# Nanobody substitutions against a PRC-barrel protein

The target is a PRC-barrel domain-containing protein, or possibly one domain of it, from unclassified Candidatus Altiarchaeales.

Target sequence: MKATKIIGLNVVDKAGIKVGKISNVELRVPREGNAGMPLASSDINVLSFECSEGLLKKKFKIKPEQIFSVGEYVLLNVKKNEISSE

The binder is a 124-residue nanobody, numbered sequentially rather than by an antibody scheme.

Starting sequence: QVQLVESGGGLVQAGGSLKVSCAASGRTSSIALMAWFRQAPGKEREFVSGIDRKQRELYADSVKGRFTISRDNTKNTVSLQMDSLKPEDTAVYYCAAFETPNPDDDDDYGNIYWGQGTQVTVSS

Predicted structure:
Amino acid sequence: MKATKIIGLNVVDKAGIKVGKISNVELRVPREGNAGMPLASSDINVLSFECSEGLLKKKFKIKPEQIFSVGEYVLLNVKKNEISSE
Amino acid sequence: QVQLVESGGGLVQAGGSLKVSCAASGRTSSIALMAWFRQAPGKEREFVSGIDRKQRELYADSVKGRFTISRDNTKNTVSLQMDSLKPEDTAVYYCAAFETPNPDDDDDYGNIYWGQGTQVTVSS
């Protein structure tokens, strides 16, 4: 799935409560690979998905392990109050 | 507006089967995802199964292989066939319908509509 397809998806928690929309994806990208080697795909990680209720509103950081499913909606396996917020 | 009506709940012995159904009426053309949630006594509501317009099915791990969801887009109905029922499946089962938000409106997050729920009781 392209990252541009994930941006804008609505997010609901495990109880069906609206959380917001995916607004960004935070990656870890090392400056170089192990032992001077080129980067491997396993060196690049998704740290979090930023979820927003709108401009200048509360934002949530969704960890990948908190995502149950990605389709027309992002379904979480946790409640909204268990998600880190800014 | 969308209205949802569940039916088919009841009492069944462990190992038995039930089928619950949900009929949607009103502005149903905007519904992207139809789903079942359940709430057991003393527990929080949790996702059970969902199905989108393209017939893509989703199941919670606790029900995979035992429950089968189906959707009739022409009748705007969703059904959940529940086989090999366990006492842990005892809950009120809620139908939910998730609207497709307007992609051109950043403030349109779509609505979620809920049914009144239908009781499923599995005796040991």

The target's site combines strand residues, including Val12, Lys21, Phe68 and Leu75, with loops spanning Lys14 to Lys18 and Gly71 to Tyr73. All structures and binding effects here are computed, and none has been measured.

Each round alters the working design, the best so far. Substituted residues are always the binder's.

## Round 1

Asp52 in CDR2 has no steady contact. In CDR3, Phe98 packs against target Val12 and Tyr73, and Asp105 grazes target Lys21. Could Asp52→Asn/Phe98→Ile/Asp105→Leu tighten the binder's hold?

Prediction: No, a far looser hold, so the working design stays. No reliable binding pose emerges. Losing the aromatic ring may matter, but the substitutions cannot be judged separately.

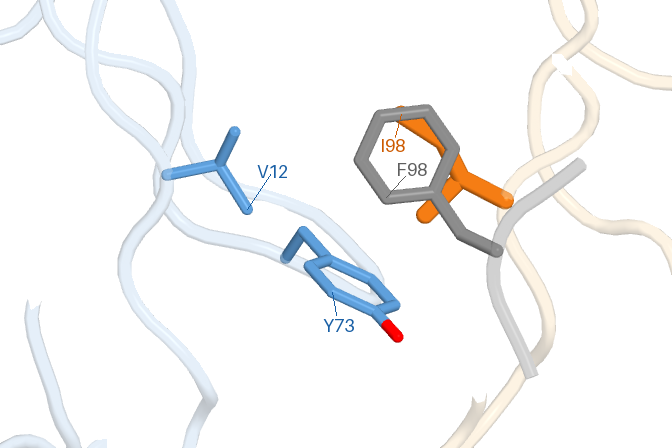
Phe98→Ile beside Val12 and Tyr73, with the old side chain gray, the new one orange and target residues blue. Here and below, any dashes link polar atoms that lie close in one sampled model; the text goes by what most predictions agree on, which may be fewer bonds.

## Round 2

Leu58 in CDR2 rests on target Phe68 and Ser69, while CDR3's Thr100 and Asp105 brush target Glu72 and Lys21, respectively. Comment on whether Leu58→Ser/Thr100→His/Asp105→Glu favours or disfavours binding.

Prediction: It disfavours binding and is dropped. Ser58 scarcely reaches Leu58's partners, and His100 remains peripheral. Lost hydrophobic cover may outweigh the gains, which include a backbone hydrogen bond from Glu105 to target Lys21 and binder Leu33 packing against target Leu75.

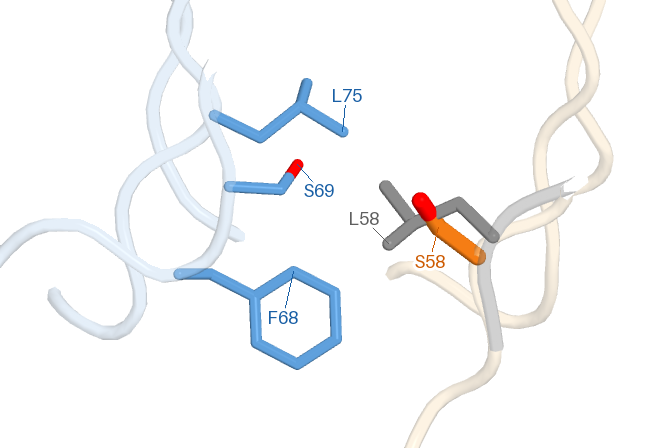
Leu58→Ser with target Phe68, Ser69 and Leu75.

## Round 3

Asp52 lacks a steady partner. In CDR3, Pro101 skims target Asn10 and Ile112 lies against target Lys18. Predict the consequence of Asp52→Lys/Pro101→Lys/Ile112→Tyr for target engagement.

Prediction: Probably far weaker engagement, and the set is discarded. The model finds no convincing pose. Added positive charge near a lysine-rich site, a loosened loop or crowding at 112 could each contribute.

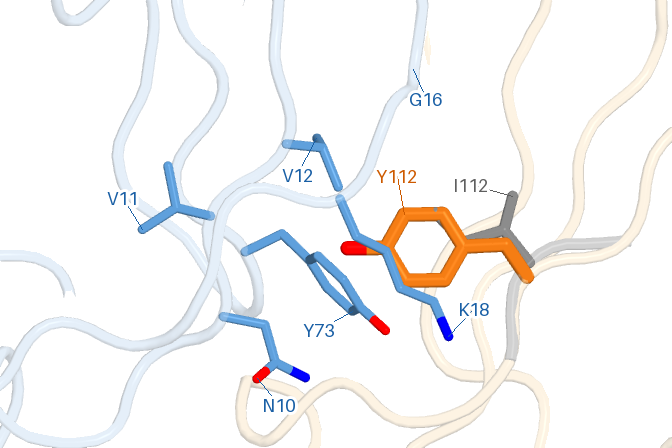
Ile112→Tyr overlaid on the earlier pose, near target Val12, Lys18 and Tyr73.

## Round 4

Asn111 in CDR3 only brushes target Lys18. Could Asn111→Tyr give the binder a tighter hold?

Prediction: No, the hold stays similar, and Asn111 remains. Tyr111 grazes target Lys18 and Tyr73, and binder Ile112 gains packing against target Val12. The ring apparently buries too little surface to help.

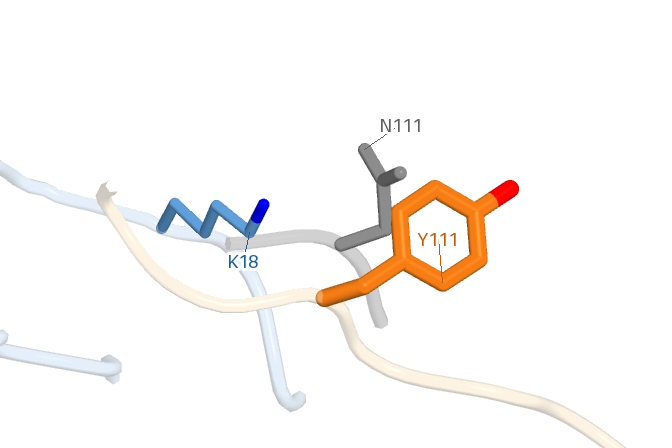
Asn111→Tyr beside target Lys18.

## Round 5

Comment on whether Asn111→Trp, at the same marginal contact with target Lys18, favours or disfavours binding.

Prediction: It disfavours binding and is not kept. Trp111 leaves Lys18 and only skims target Tyr73. Since tyrosine is tolerated, the larger indole may fit awkwardly, though the contacts do not establish this.

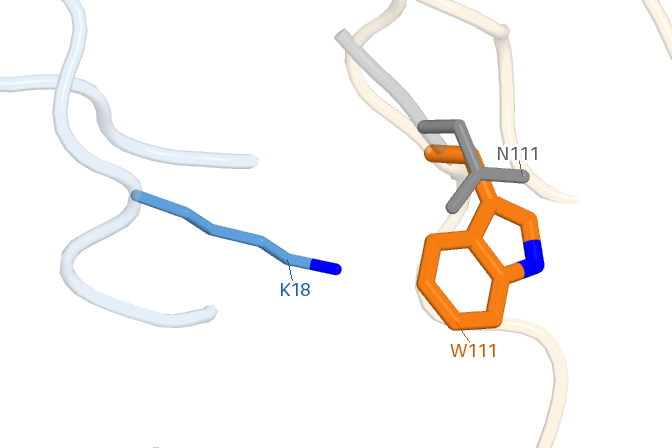
Asn111→Trp beside target Lys18.

## Round 6

Phe98 covers target Val12 and Tyr73. Predict the consequence of Phe98→Lys for engagement.

Prediction: Probably far weaker engagement, so Phe98 stays. This substitution alone leaves no dependable pose, likely because a charged, flexible chain cannot replace a ring on a hydrophobic patch. Round 1 is consistent with a need for that ring.

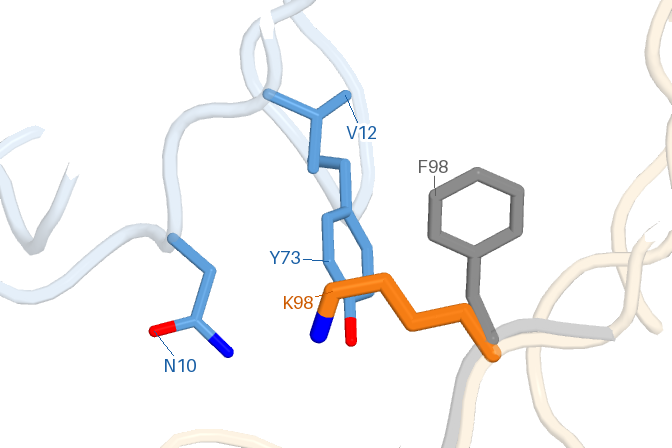
Phe98→Lys overlaid on the earlier pose, with target Asn10, Val12 and Tyr73.

## Round 7

Asp106 in CDR3 makes glancing contact with target Lys21. Could Asp106→Tyr tighten the hold?

Prediction: No, the hold is much the same, and the substitution is left behind. Tyr106 meets Lys21 just as lightly, suggesting that neither side chain contributes much.

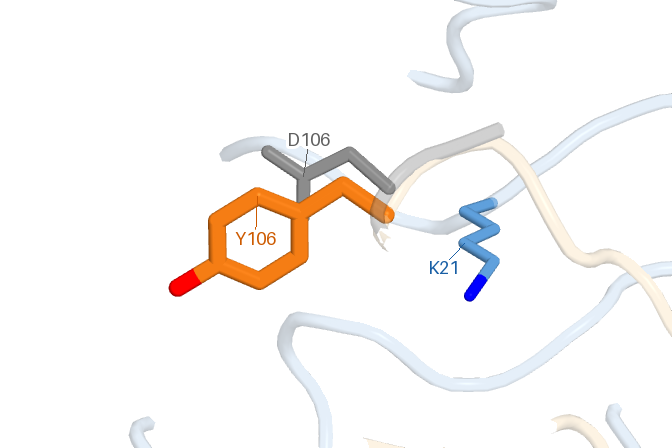
Asp106→Tyr beside target Lys21.

## Round 8

Gly110 in CDR3 hydrogen-bonds through its backbone to target Lys18. Comment on whether Gly110→Asp favours or disfavours binding.

Prediction: It does neither, so Gly110 remains. Asp110 has no steady contact, and binder Asp108 and Tyr109 lose hydrogen bonds to target Lys21, Asn10 and Gly54. These bonds may be individually dispensable.

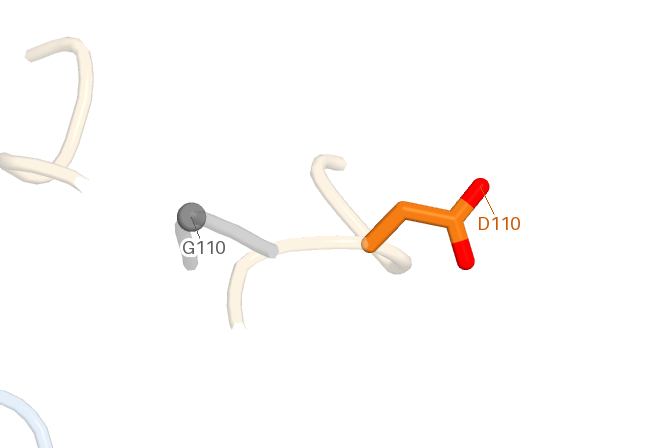
Gly110→Asp, with the old binder overlaid on the new pose and no target residue near enough to draw.

## Round 9

Lys54 in CDR2 has no lasting contact with the target. Predict the consequence of Lys54→Phe for engagement.

Prediction: Probably stronger engagement, and this becomes the working design. Phe54 only grazes target Glu72, while binder Leu33 now packs against target Leu75. The benefit may be indirect, through better seating of the neighbouring loops.

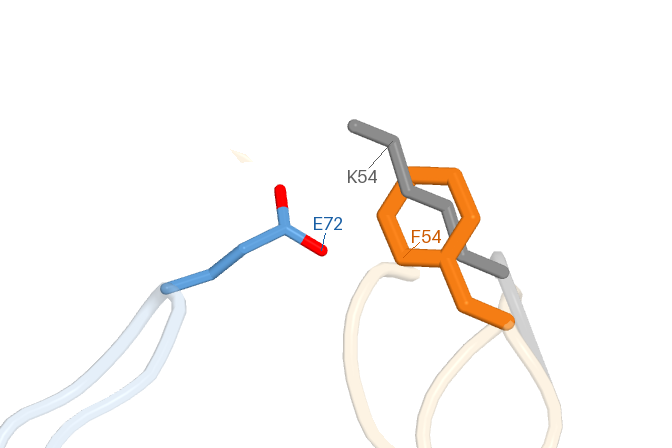
Lys54→Phe beside target Glu72.

## Round 10

Glu57 in CDR2 has no steady partner, and Asp106's backbone now bonds to target Lys21. CDR3's Tyr109 lies against target Gly20, Lys21 and Glu53, with hydrogen bonds to Asn10 and Glu53. Could Glu57→Leu/Asp106→Pro/Tyr109→Glu tighten the hold?

Prediction: Yes, a tighter hold, and all three are carried forward. Leu57 makes no steady contact, and Pro106 keeps the backbone bond. Glu109 gives up the ring's contacts, keeps the Asn10 bond and forms a salt bridge with target Lys18. Binder Pro101 and Ile112 gain packing on target Tyr73 and Val12, respectively, while binder Phe47 leaves target Leu75. Charge pairing or a stiffer loop may help, but no substitution can take sole credit.

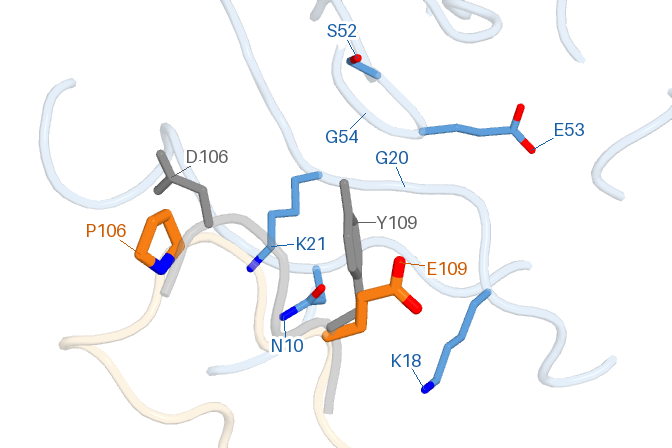
Tyr109→Glu/Asp106→Pro among target residues including Asn10, Lys18, Lys21 and Glu53.

## Round 11

Glu109 pairs with target Lys18 and bonds through its backbone to target Asn10. Comment on whether Glu109→Ser favours or disfavours binding.

Prediction: It does neither, and Glu109 stays. Ser109 loses the Asn10 bond but hydrogen-bonds to Lys18, and binder Phe47 regains target Leu75. The salt bridge therefore seems unlikely to explain round 10 by itself.

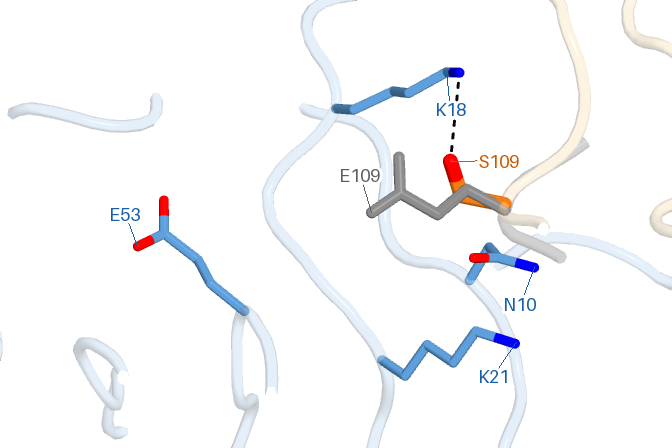
Glu109→Ser with target Asn10, Lys18, Lys21 and Glu53.

## Round 12

Arg53 in CDR2 packs against target Glu72 and forms a salt bridge with it. Predict the consequence of Arg53→Gly for engagement.

Prediction: Probably weaker engagement, so Arg53 is retained. Gly53 makes no steady contact, and binder Ile112 slips off target Val12. Glycine offers neither reach nor positive charge, which likely accounts for the loss.

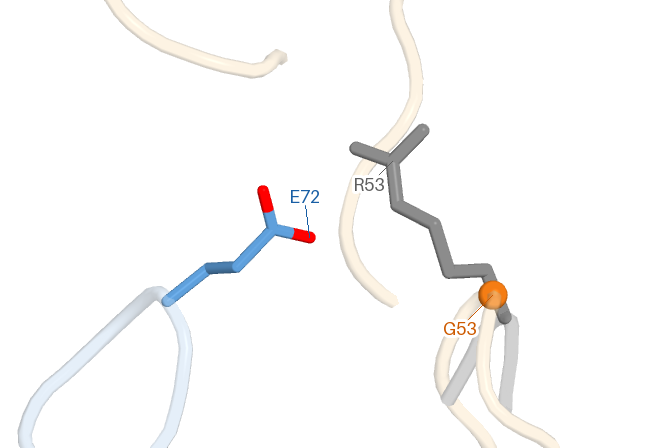
Arg53→Gly beside target Glu72.

## Round 13

Gly110 still bonds through its backbone to target Lys18. Could Gly110→Lys tighten the hold?

Prediction: No, the hold stays similar, and the working design is unchanged. Lys110 finds no steady partner, and binder Glu109 and Ile112 lose target Asn10 and Val12, respectively. Binder Asp108 trades its backbone bond to target Lys21 for a salt bridge, and binder Asn111 bonds to target Tyr73. Gains and losses may cancel.

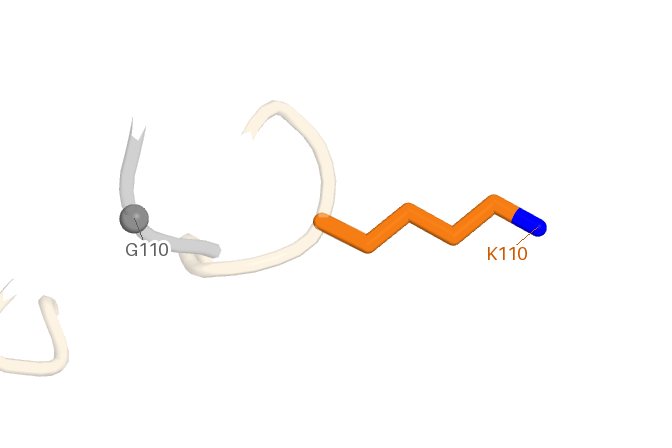
Gly110→Lys, with the old binder overlaid on the new pose and no target residue within drawing range.

## Round 14

Comment on whether Gly110→Pro, replacing the same backbone partner of target Lys18, favours or disfavours binding.

Prediction: It favours binding and joins the working design. Pro110 preserves the Lys18 bond and packs against target Asn10 and Tyr73, although binder Glu109 loses its Asn10 bond. Unlike aspartate or lysine, proline may fix the backbone in a shape that presses its ring against the target.

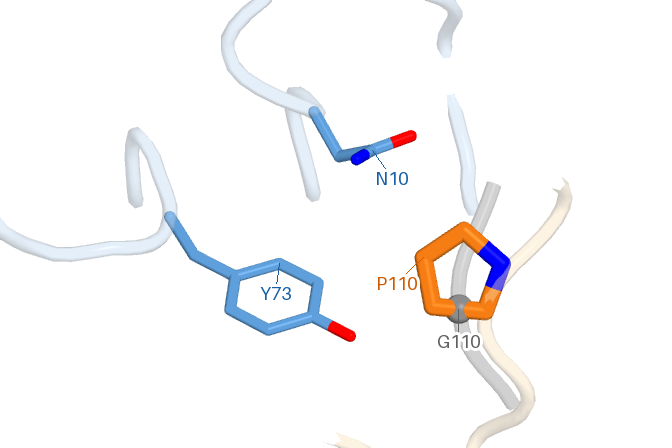
Gly110→Pro with target Asn10 and Tyr73.

## Round 15

In CDR3, the backbones of Glu99 and Asp108 bond to target Tyr73 and Lys21, respectively, while Pro110 contacts target Asn10, Lys18 and Tyr73. Predict the consequence of Glu99→Tyr/Asp108→Asn/Pro110→Ile for engagement.

Prediction: Probably weaker engagement, and none is adopted. Tyr99 keeps its backbone bond, Asn108 merely packs against Lys21, and Ile110 has no steady contact. Binder Leu33 and Ile112 lose target Leu75 and Lys18, respectively. Removing proline is a plausible cause, though the lost negative charges could also matter.

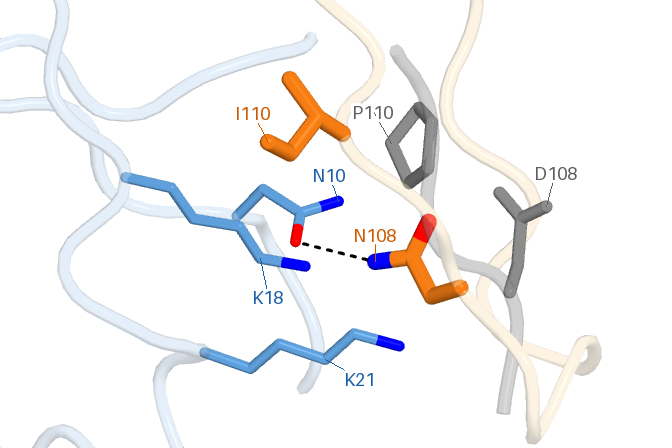
Pro110→Ile/Asp108→Asn near target Asn10, Lys18 and Lys21, with the old binder overlaid on the new pose.

## Round 16

Ala32 in CDR1 sits against target Glu72. Could Ala32→Lys give the binder a tighter hold?

Prediction: No, a far looser hold, so Ala32 stays. Lys32 packs against Glu72 without forming a salt bridge, and binder Asp52 ends up near that like-charged residue. Binder Phe47 replaces Leu33 on target Leu75, while binder Arg56 and Pro101 lose target Ser69 and Tyr73, respectively. The long side chain probably disturbs a close fit.

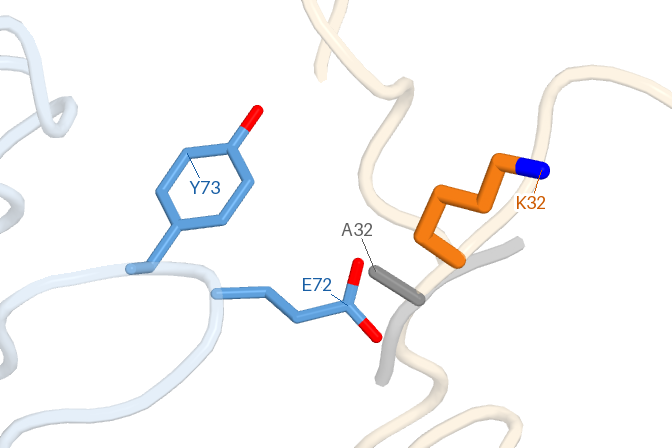
Ala32→Lys with target Glu72 and Tyr73.

## What this target wants from a binder

The best design, from round 14, carries Lys54→Phe/Glu57→Leu/Asp106→Pro/Tyr109→Glu/Gly110→Pro. It is predicted to bind far better than the starting nanobody, with a confidently modelled interface.

Final sequence: QVQLVESGGGLVQAGGSLKVSCAASGRTSSIALMAWFRQAPGKEREFVSGIDRFQRLLYADSVKGRFTISRDNTKNTVSLQMDSLKPEDTAVYYCAAFETPNPDDPDDEPNIYWGQGTQVTVSS

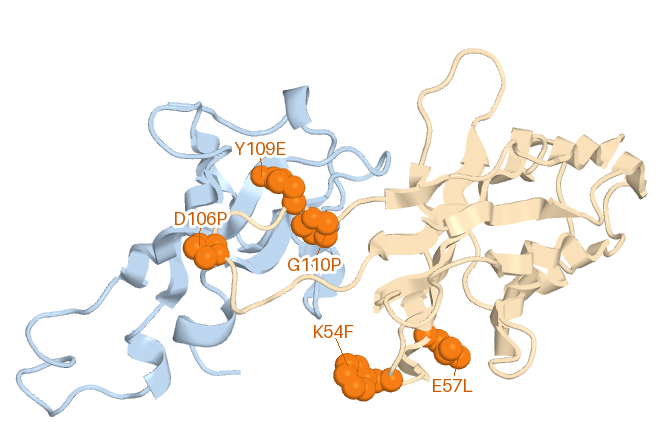
The final complex, with the target pale blue, the binder pale orange and side chains that differ from the start as orange spheres.

The predictions favour covering target Val12 and Tyr73 with an aromatic ring at binder position 98, supported by Pro101, Ile112 and a rigid proline at 110. Around target Glu72, they favour a small residue at binder position 32, a long, positive arginine at 53 and phenylalanine over lysine at 54. Hydrophobic Leu58 also appears worth keeping against target Phe68, though it is never changed alone.

The framework supplies contacts that no round tests. Binder Phe37, Arg45, Phe47 and Trp114 meet the target's Lys14 to Gly16 stretch, and binder Glu44 pairs with target Lys79.

Binder positions 106 and 109 appear more tolerant, and charge at 110 brings no predicted gain. The predictions argue against lysine at 32 or 98, glycine at 53 and tryptophan at 111.